# Substitutions in a minibinder against glutathione-dependent peroxiredoxin

The target is glutathione-dependent peroxiredoxin from Pseudomonadota.

Target sequence: MKDQVPNVNFIYRIDGENIKKTTNDIFLNKKIVVFALPGAFTPTCSDYHLPSYEDNYDKIQKYGVDDIFCLSVNDSFVQNVWKKNSNVKKVNFIPDGNADFTKEMNMLTDRSETGMGMRSFRYSMYVDNKKIIKIFKDENSKFDVSDAGTMINFLKSLND

Starting binder: SEEEKARLRAQLEEYEEIKRELKEAKVELVELHQNNAGVDREVAIATMRRLQARDVRTVDMEEAINKRLAQ

Structure prediction before any mutation:
């Protein structure tokens, strides 16, 4: 189990340019919720996982969370279209297209049976200034504990 | 006030049971949808949103009860 999020580079596609962002750009001096999933445009990710956090963004932010990021082993080109097609307004994205973050988190899983190659397990985590406070990892292809409701219940318990 | 606090604690236990039931329902809905091409997608998504909203409301009710217990 990792104590801190790994230091890696992400390549974002913004306004027609490739922009490097680092782990520190996302996590340093911030309270962050990440939810990670097997991939953009896939059924459970699109129908349930992403909407659970988008619908509850403000509620989660009320507990002192600075931002919520959807992470997948996809490039920024794919995520940008997915964000647009999903009508996502509040949730931000982490394009782990080279899988560096996912590999270092030990969250890689083989999705070759569906033609997706190596992808991320489904999980969520609360991270305080790069320190991993809690991870909720789903087993296999389930959508069980990584949803926004479970995260909200956890965040409430920190304030109890 | 001792009797009142006992009632509030019983409510918290009740809400924990509701949360467990909601979690089970959400898991079952996703599995049903994943395994059955005949499931109406829009109905399944709408049902999940209702379950999620109840889950969040349950957390809100617990917060209110805890505030009353702290007084």
């Amino acid at each position: 189990m990792k104590d801190q999020v790994p230091n890696v580079n992400f390549i974002y596609r913004i306004d027609g340019e490739n922009i490097k962002k680092t782990t520190n750009d996302i996590f340093l001096n911030k309270k962050i919720v990440v939810f990670a999933l097997p991939g953009a445009f896939t059924p459970t990710c699109s129908d349930y996982h992403l909407p659970s956090y988008e619908d509850n963004y403000d509620k989660i932010q009320k507990y002192g969370v600075d931002d919520i990021f959807c992470l997948s082993v996809n490039d920024s080109f794919v995520q940008n279209v997915w964000k647009k097609n999903s009508n996502v307004k509040k949730v931000n994205f982490i394009p782990d297209g080279n899988a560096d973050f996912t590999k270092e988190m030990n969250m890689l899983t083989d999705r070759s049976e569906t033609g997706m190659g190596m992808r991320s397990f489904r999980y969520s985590m609360y991270v305080d200034n790069k320190k991993i406070i809690k991870i909720f990892k789903d087993e296999n292809s389930k959508f069980d504990v990584s949803d926004a409701g479970t995260m909200i219940n956890f965040l409430k318990s920190l304030n109890d | 006030s001792e009797e009142e606090k006992a009632r509030l604690r019983a409510q918290l236990e009740e809400y924990e049971e509701i949360k467990r039931e909601l979690k089970e329902a959400k898991v079952e809905l996703v599995e049903l949808h994943q395994n059955n091409a005949g499931v109406d997608r829009e109905v399944a998504i709408a049902t999940m949103r209702r379950l999620q909203a109840r889950d969040v409301r349950t957390v809100d009710m617990e917060e209110a009860i805890n505030k009353r217990l702290a007084q």

All structures here, and all verdicts on whether binding rises, falls or holds, are computed rather than measured.

## Round 1: glutamine 52 to histidine

Q: What does a ring do at this position in the binder's second helix?

A: The modelled interaction gets weaker. Gln52 rests against target Ser52, a fit that the more rigid histidine may not reproduce, though the variant cannot be placed reliably enough to tell. The starting design stays the running best.

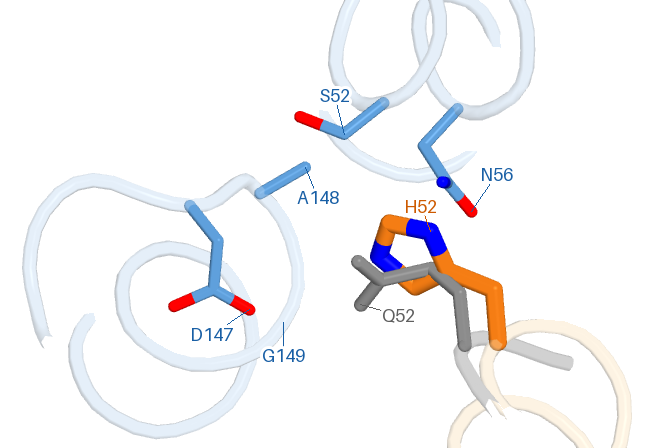
Glutamine 52 to histidine, with the old side chain gray, the new one orange and target residues, including Ser52, blue. Here and below, any dashes link polar atoms that lie close in one sampled model; some don't hold up in repeat predictions, and the text doesn't count them.

## Round 2: aspartate 60 to tyrosine

Q: Further along that helix, how does an aromatic compare with an acid?

A: It weakens the modelled interaction and is dropped. Asp60 forms a salt bridge with target Lys59, which neutral tyrosine cannot do. That loss is a plausible cause, but the new pose is uncertain.

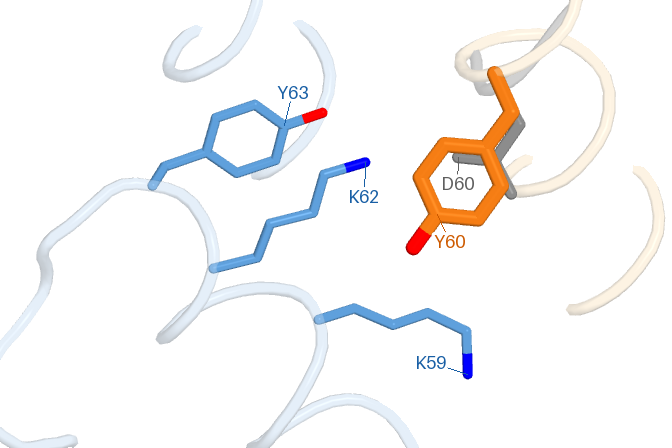
Aspartate 60 to tyrosine, near target Lys59, Lys62 and Tyr63.

## Round 3: aspartate 55 to asparagine, glutamate 63 to valine

Q: What if the second helix gives up two negative charges?

A: Predicted binding is about the same, and neither substitution is kept. Asn55 removes a like-charge pairing with target Asp147. Val63 still touches target Lys156 but loses the hydrogen bond to target Tyr63, while binder Lys19 loses its bond to target Asn153. Relief and losses may cancel.

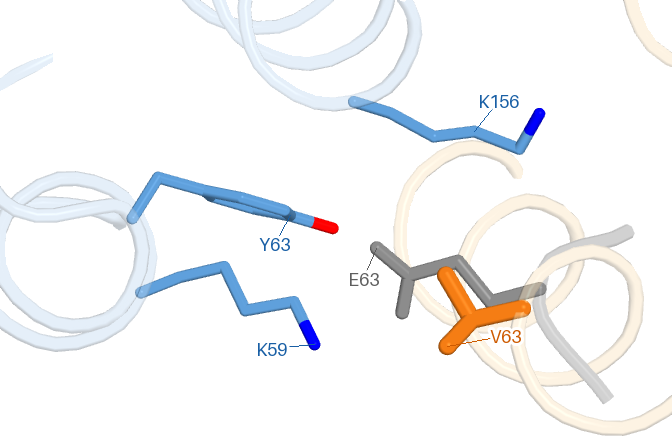
Glutamate 63 to valine, near target Tyr63 and Lys156.

## Round 4: lysine 26 to glutamine

Q: What follows when a first-helix lysine becomes a neutral amide?

A: The modelled interaction gets much stronger, giving a new running best. Lys26 had a salt bridge with target Asp147, which Gln26 only grazes. Binder Lys23 now takes over that bridge and also lies against target Asp144. Perhaps the two lysines were competing, and Lys23 is the better-placed partner.

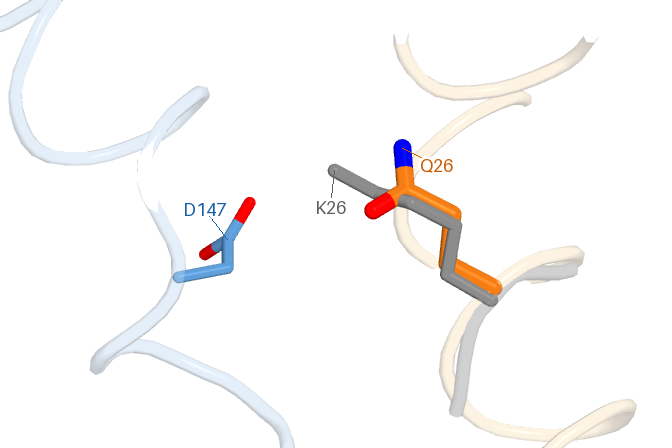
Lysine 26 to glutamine, beside target Asp147.

## Round 5: lysine 19 to glutamine, valine 30 to lysine, glutamate 62 to arginine

Q: How does the binder respond to charge changes on both helices?

A: With a far weaker modelled interaction, so the running best stands. No dependable pose emerges. The original residues hydrogen-bond to target Asn153, nestle against target Tyr48 and Phe143, and pair with target Lys156, respectively. Burying a charge by the aromatics or facing lysine with arginine could each be costly.

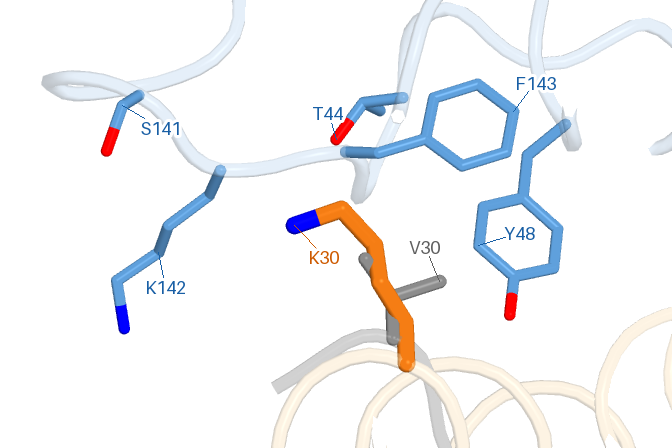
Valine 30 to lysine, near target Tyr48 and Phe143.

## Round 6: lysine 23 to arginine, glutamine 34 to asparagine, aspartate 60 to serine

Q: What happens when three polar interface residues change but stay polar?

A: Predicted binding falls sharply, and the set is discarded. Lys23 engages target Asp144, Asp147 and Thr150; Gln34 bonds to target Thr44 and the Ser141 backbone; Asp60 pairs with target Lys59. These links probably depend on reach and charge, but without a trustworthy new structure, no single culprit can be named.

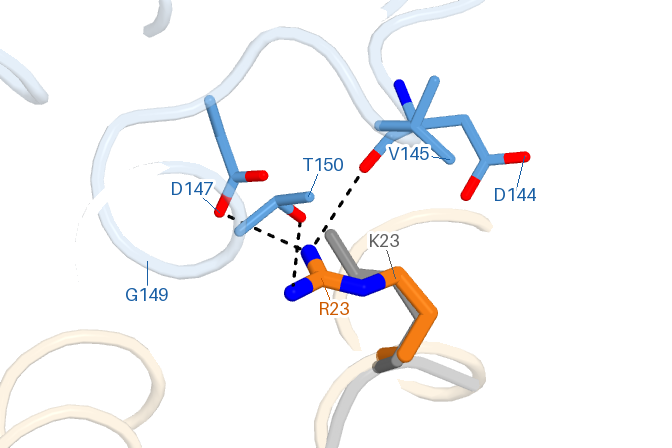
Lysine 23 to arginine, near target Asp144, Asp147 and Thr150.

## Round 7: lysine 19 to tyrosine, valine 59 to arginine

Q: Both positions face target Asn153. What does extra bulk do there?

A: It makes the modelled interaction much weaker and is not kept. Tyr19 gives up the bond to Asn153 and merely brushes target Thr150. Arg59 bonds to target Asn153 and Lys156 but lacks valine's nonpolar contact with target Ile152. Binder Glu62 also loses its salt bridge, and binder Lys23 some of its contacts, suggesting that the disturbance spreads.

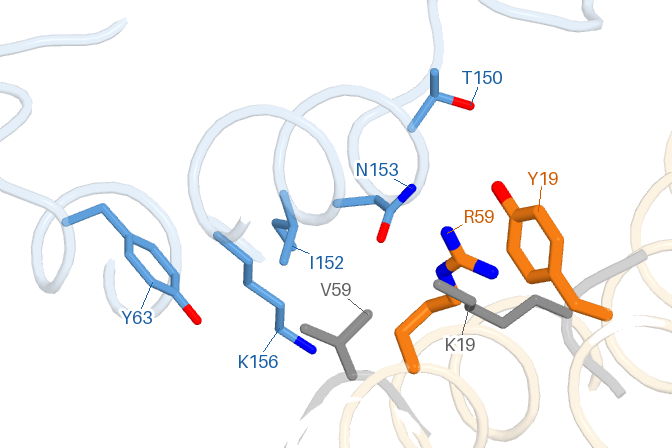
Valine 59 to arginine and lysine 19 to tyrosine, near target Thr150, Ile152 and Asn153.

## Round 8: glutamine 26 to asparagine, methionine 48 to tyrosine, asparagine 66 to arginine

Q: What do a shorter amide, a ring and a positive charge add up to?

A: Little change in predicted binding, so the running best remains. Binder Tyr48 keeps methionine's contact with target Tyr48 and reaches target Phe143. Asn26 has no stable partner, however, and Arg66 puts a like charge near target Lys156, possibly offsetting the added packing.

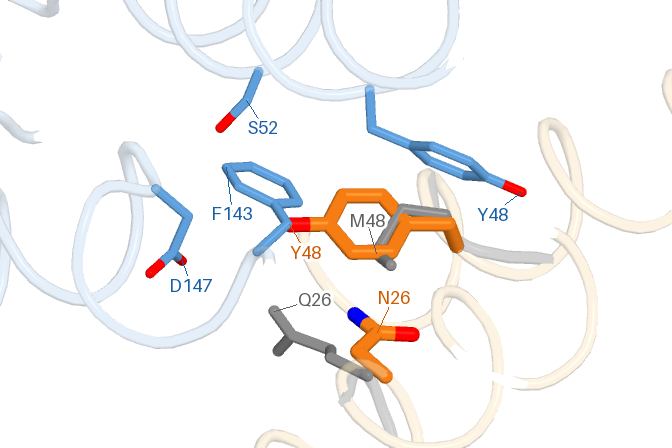
Methionine 48 to tyrosine and glutamine 26 to asparagine, near target Tyr48, Phe143 and Asp147.

## Round 9: glutamine 34 to glutamate

Q: Late in the first helix, how does an acid compare with a similarly shaped amide?

A: The modelled interaction weakens, and Gln34 stays. Glutamate retains the hydrogen bond to target Thr44 but loses the one to the target's Ser141 backbone. The likely reason is that an amide can donate a hydrogen bond, whereas a carboxylate only accepts.

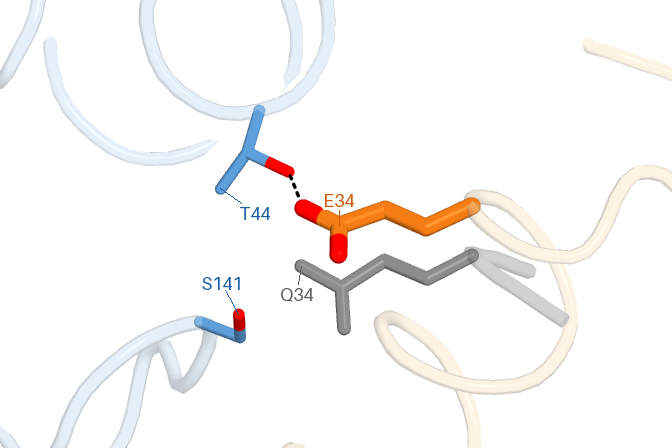
Glutamine 34 to glutamate, beside target Thr44 and Ser141.

## Round 10: glutamate 63 to asparagine

Q: What about a shorter, neutral residue late in the second helix?

A: Predicted binding declines, so Glu63 is retained. Both side chains hydrogen-bond to target Tyr63 and lean on target Lys156. The contacts do not explain the difference.

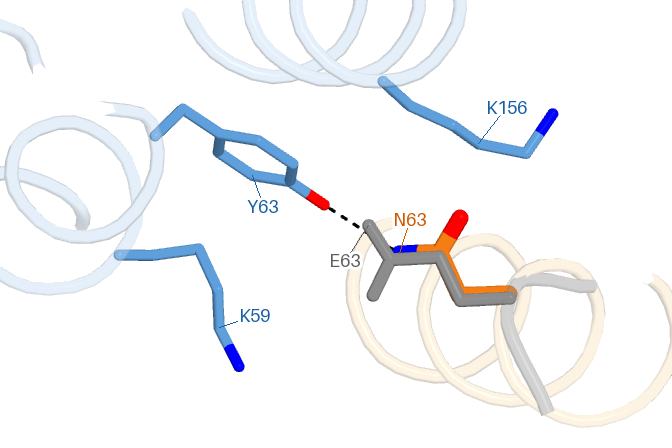
Glutamate 63 to asparagine, near target Tyr63 and Lys156.

## Round 11: valine 56 to isoleucine, valine 59 to isoleucine

Q: Does one more carbon on each of two second-helix residues matter?

A: The modelled interaction gets stronger, and this becomes the running best. Ile56 stays against target Ile152 while leaving target Lys59, and Ile59 keeps valine's contacts with target Ile152, Asn153 and Lys156. With no new partners, snugger nonpolar packing is a reasonable guess, though neither substitution is tested alone here.

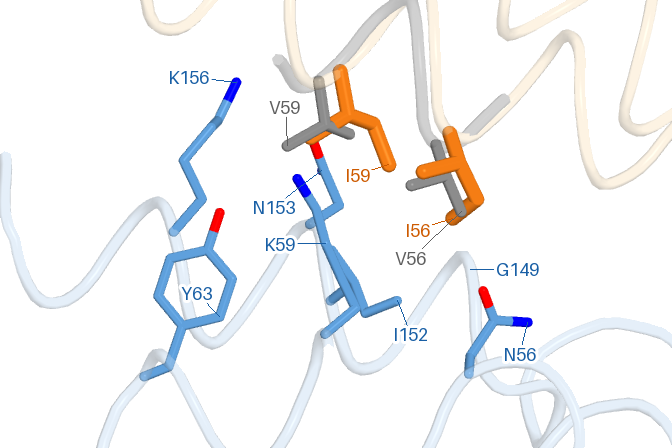
Valines 56 and 59 to isoleucine, around target Ile152, Asn153 and Lys156.

## Round 12: methionine 48 to glutamine, aspartate 55 to tyrosine, isoleucine 59 to valine

Q: What if position 59 reverts while its helix gains an amide and a ring?

A: The result is a stronger modelled interaction, and all three enter the running best. Binder Asp55 sat near the like-charged target Asp147, whereas Tyr55 lies over target Gly149 and Asn153. Gln48 still meets target Tyr48, and Val59 loses touch with target Ile152. Elsewhere, binder Glu31 gains a salt bridge to target Lys142, and binder Gln52 a hydrogen bond to target Ser52. Trading repulsion for packing may help, but the credit belongs to the set.

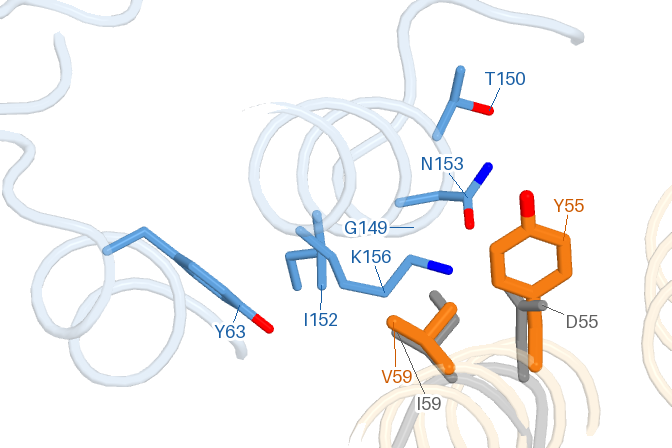
Isoleucine 59 to valine and aspartate 55 to tyrosine, near target Gly149, Ile152 and Asn153.

## Round 13: lysine 19 to asparagine

Q: This first-helix lysine sits near target Lys156. What does a short, neutral replacement do?

A: It weakens the modelled interaction, so Lys19 stays. The like-charge pairing goes, but so does the hydrogen bond to target Asn153, and binder Tyr55 slips off that residue too. Asn19 finds no lasting partner, presumably for lack of reach.

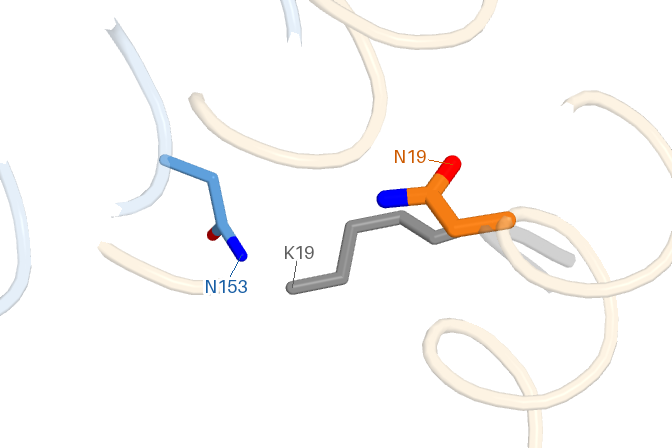
Lysine 19 to asparagine, near target Asn153.

## Round 14: valine 30 to tyrosine, alanine 44 to leucine

Q: How do larger side chains, one on each helix, fare around target Tyr48?

A: The modelled interaction becomes far weaker, and both are dropped. Leu44, like alanine, hardly reaches that residue. Tyr30 keeps valine's aromatic neighbours and bonds to target Thr44 and the Ser141 backbone, but binder Gln34 loses those very bonds and binder Glu31 its salt bridge. The ring seems to make its contacts by displacing useful ones.

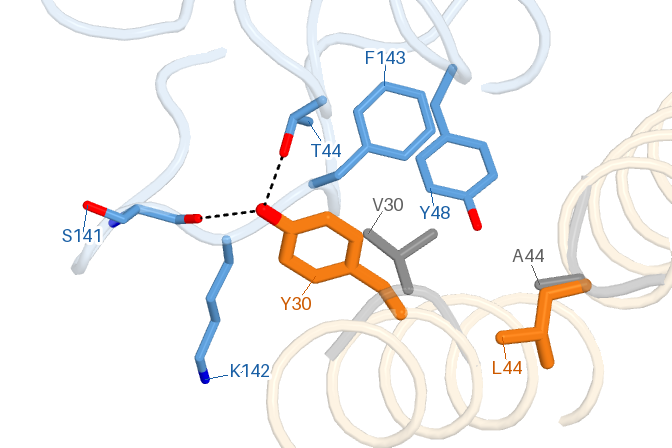
Valine 30 to tyrosine and alanine 44 to leucine, near target Thr44, Tyr48 and Ser141.

## Round 15: glutamate 63 to lysine

Q: What does reversing this second-helix charge do?

A: Predicted binding holds roughly level, and Glu63 remains. Lys63 still touches target Lys156 but makes no hydrogen bond to target Tyr63, which suggests that this bond is dispensable.

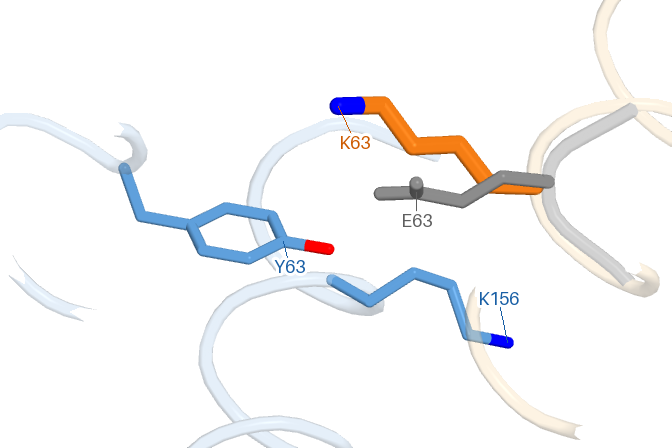
Glutamate 63 to lysine, beside target Tyr63 and Lys156.

## Round 16: isoleucine 56 to valine

Q: What if position 56 returns to its starting residue?

A: The modelled interaction is essentially unchanged, and the running best keeps Ile56. Valine still meets target Lys59 and Ile152, though not Gly149. Binder Glu31 loses its salt bridge, while binder Gln26 gains bonds to the target backbone at Phe143 and Asp144. Either branched residue appears adequate in this setting.

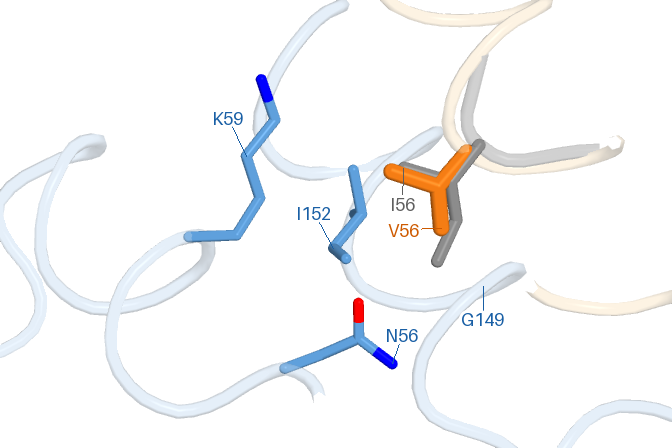
Isoleucine 56 to valine, near target Lys59, Gly149 and Ile152.

## Round 17: arginine 49 to tryptophan, glutamine 52 to glutamate, glutamate 63 to lysine

Q: How does the reversal at 63 fare alongside two more second-helix substitutions?

A: Predicted binding drops steeply, and none is carried forward. Trp49 trades a salt bridge with target Asp55 for contact with target Pro51. Glu52 keeps the bond to target Ser52 but brings negative charge near target Asp147. Lys63 rests on target Tyr63 and Lys156. Since it was tolerated alone, suspicion falls on the other two.

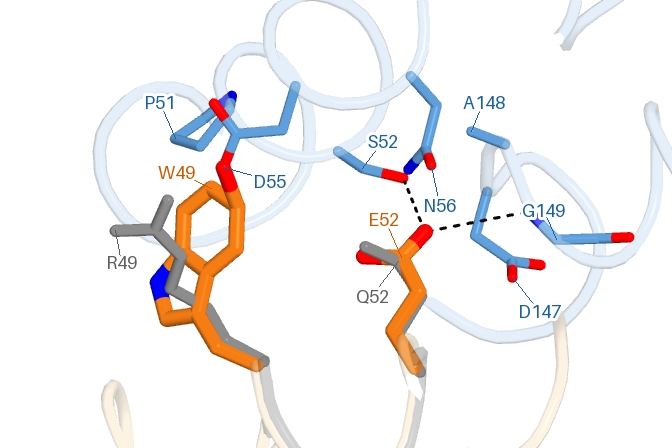
Glutamine 52 to glutamate and arginine 49 to tryptophan, near target Pro51, Asp55 and Asp147.

## Round 18: arginine 41 to lysine, glutamine 52 to tyrosine

Q: What comes of a different base and a larger side chain on the second helix?

A: A much weaker modelled interaction, leaving the running best in place. Lys41 preserves the salt bridge to target Asp47. Tyr52 loses the bond to target Ser52 but adds bonds to target Asp147 and the Ala148 and Gly149 backbone. Meanwhile, binder Tyr55 and Ile56 lose packing, so the ring may be crowding out its neighbours, although it is not tested alone.

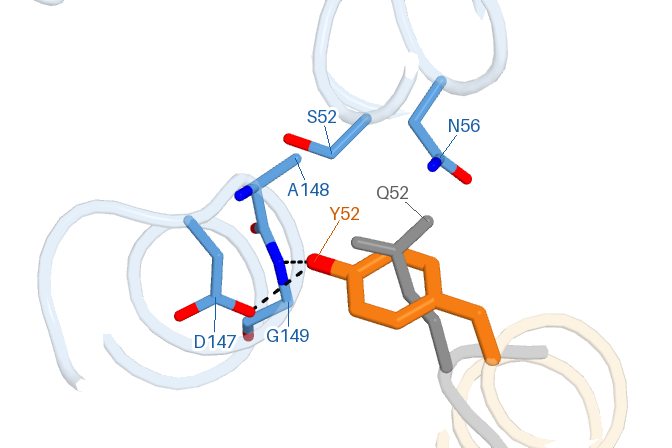
Glutamine 52 to tyrosine, near target Ser52, Asp147 and Gly149.

## The resulting design

The overall best comes from round 12 and is predicted to bind far more strongly than the start. It carries lysine 26 to glutamine, methionine 48 to glutamine, aspartate 55 to tyrosine and valine 56 to isoleucine.

Final binder: SEEEKARLRAQLEEYEEIKRELKEAQVELVELHQNNAGVDREVAIATQRRLQARYIRTVDMEEAINKRLAQ

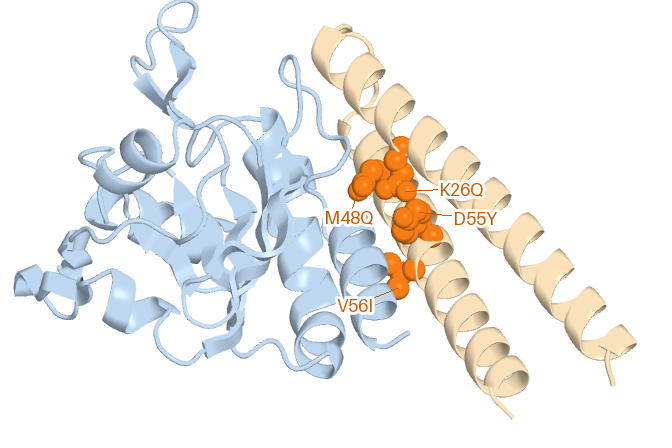
The final complex, with the target pale blue, the binder pale orange and side chains that differ from the start as orange spheres.

## What this target wants from a binder

On the first helix, the predictions favor neutral glutamine at 26, with Lys23 serving target Asp147. They also favor a long Lys19 reaching target Asn153, a compact, nonpolar Val30 against target Tyr48 and Phe143, and the Gln34 amide linking target Thr44 and Ser141.

On the second helix, they favor glutamine at 52, valine or isoleucine at 56 and 59 near target Ile152, and, as part of a combined change, Gln48 and Tyr55. The best model has complementary charges along this helix: binder Arg41, Arg49, Asp60 and Glu62 face target Asp47, Asp55, Lys59 and Lys156, respectively. Position 63 accepts glutamate or lysine, yet fares worse with asparagine.

The predictions discourage an acid at 34, asparagine at 19, histidine at 52 and tyrosine at 60. Less certainly, because the evidence comes from combined substitutions, they discourage bulk or charge at 30, 52 and 59. An added contact is best judged together with what its neighbours lose.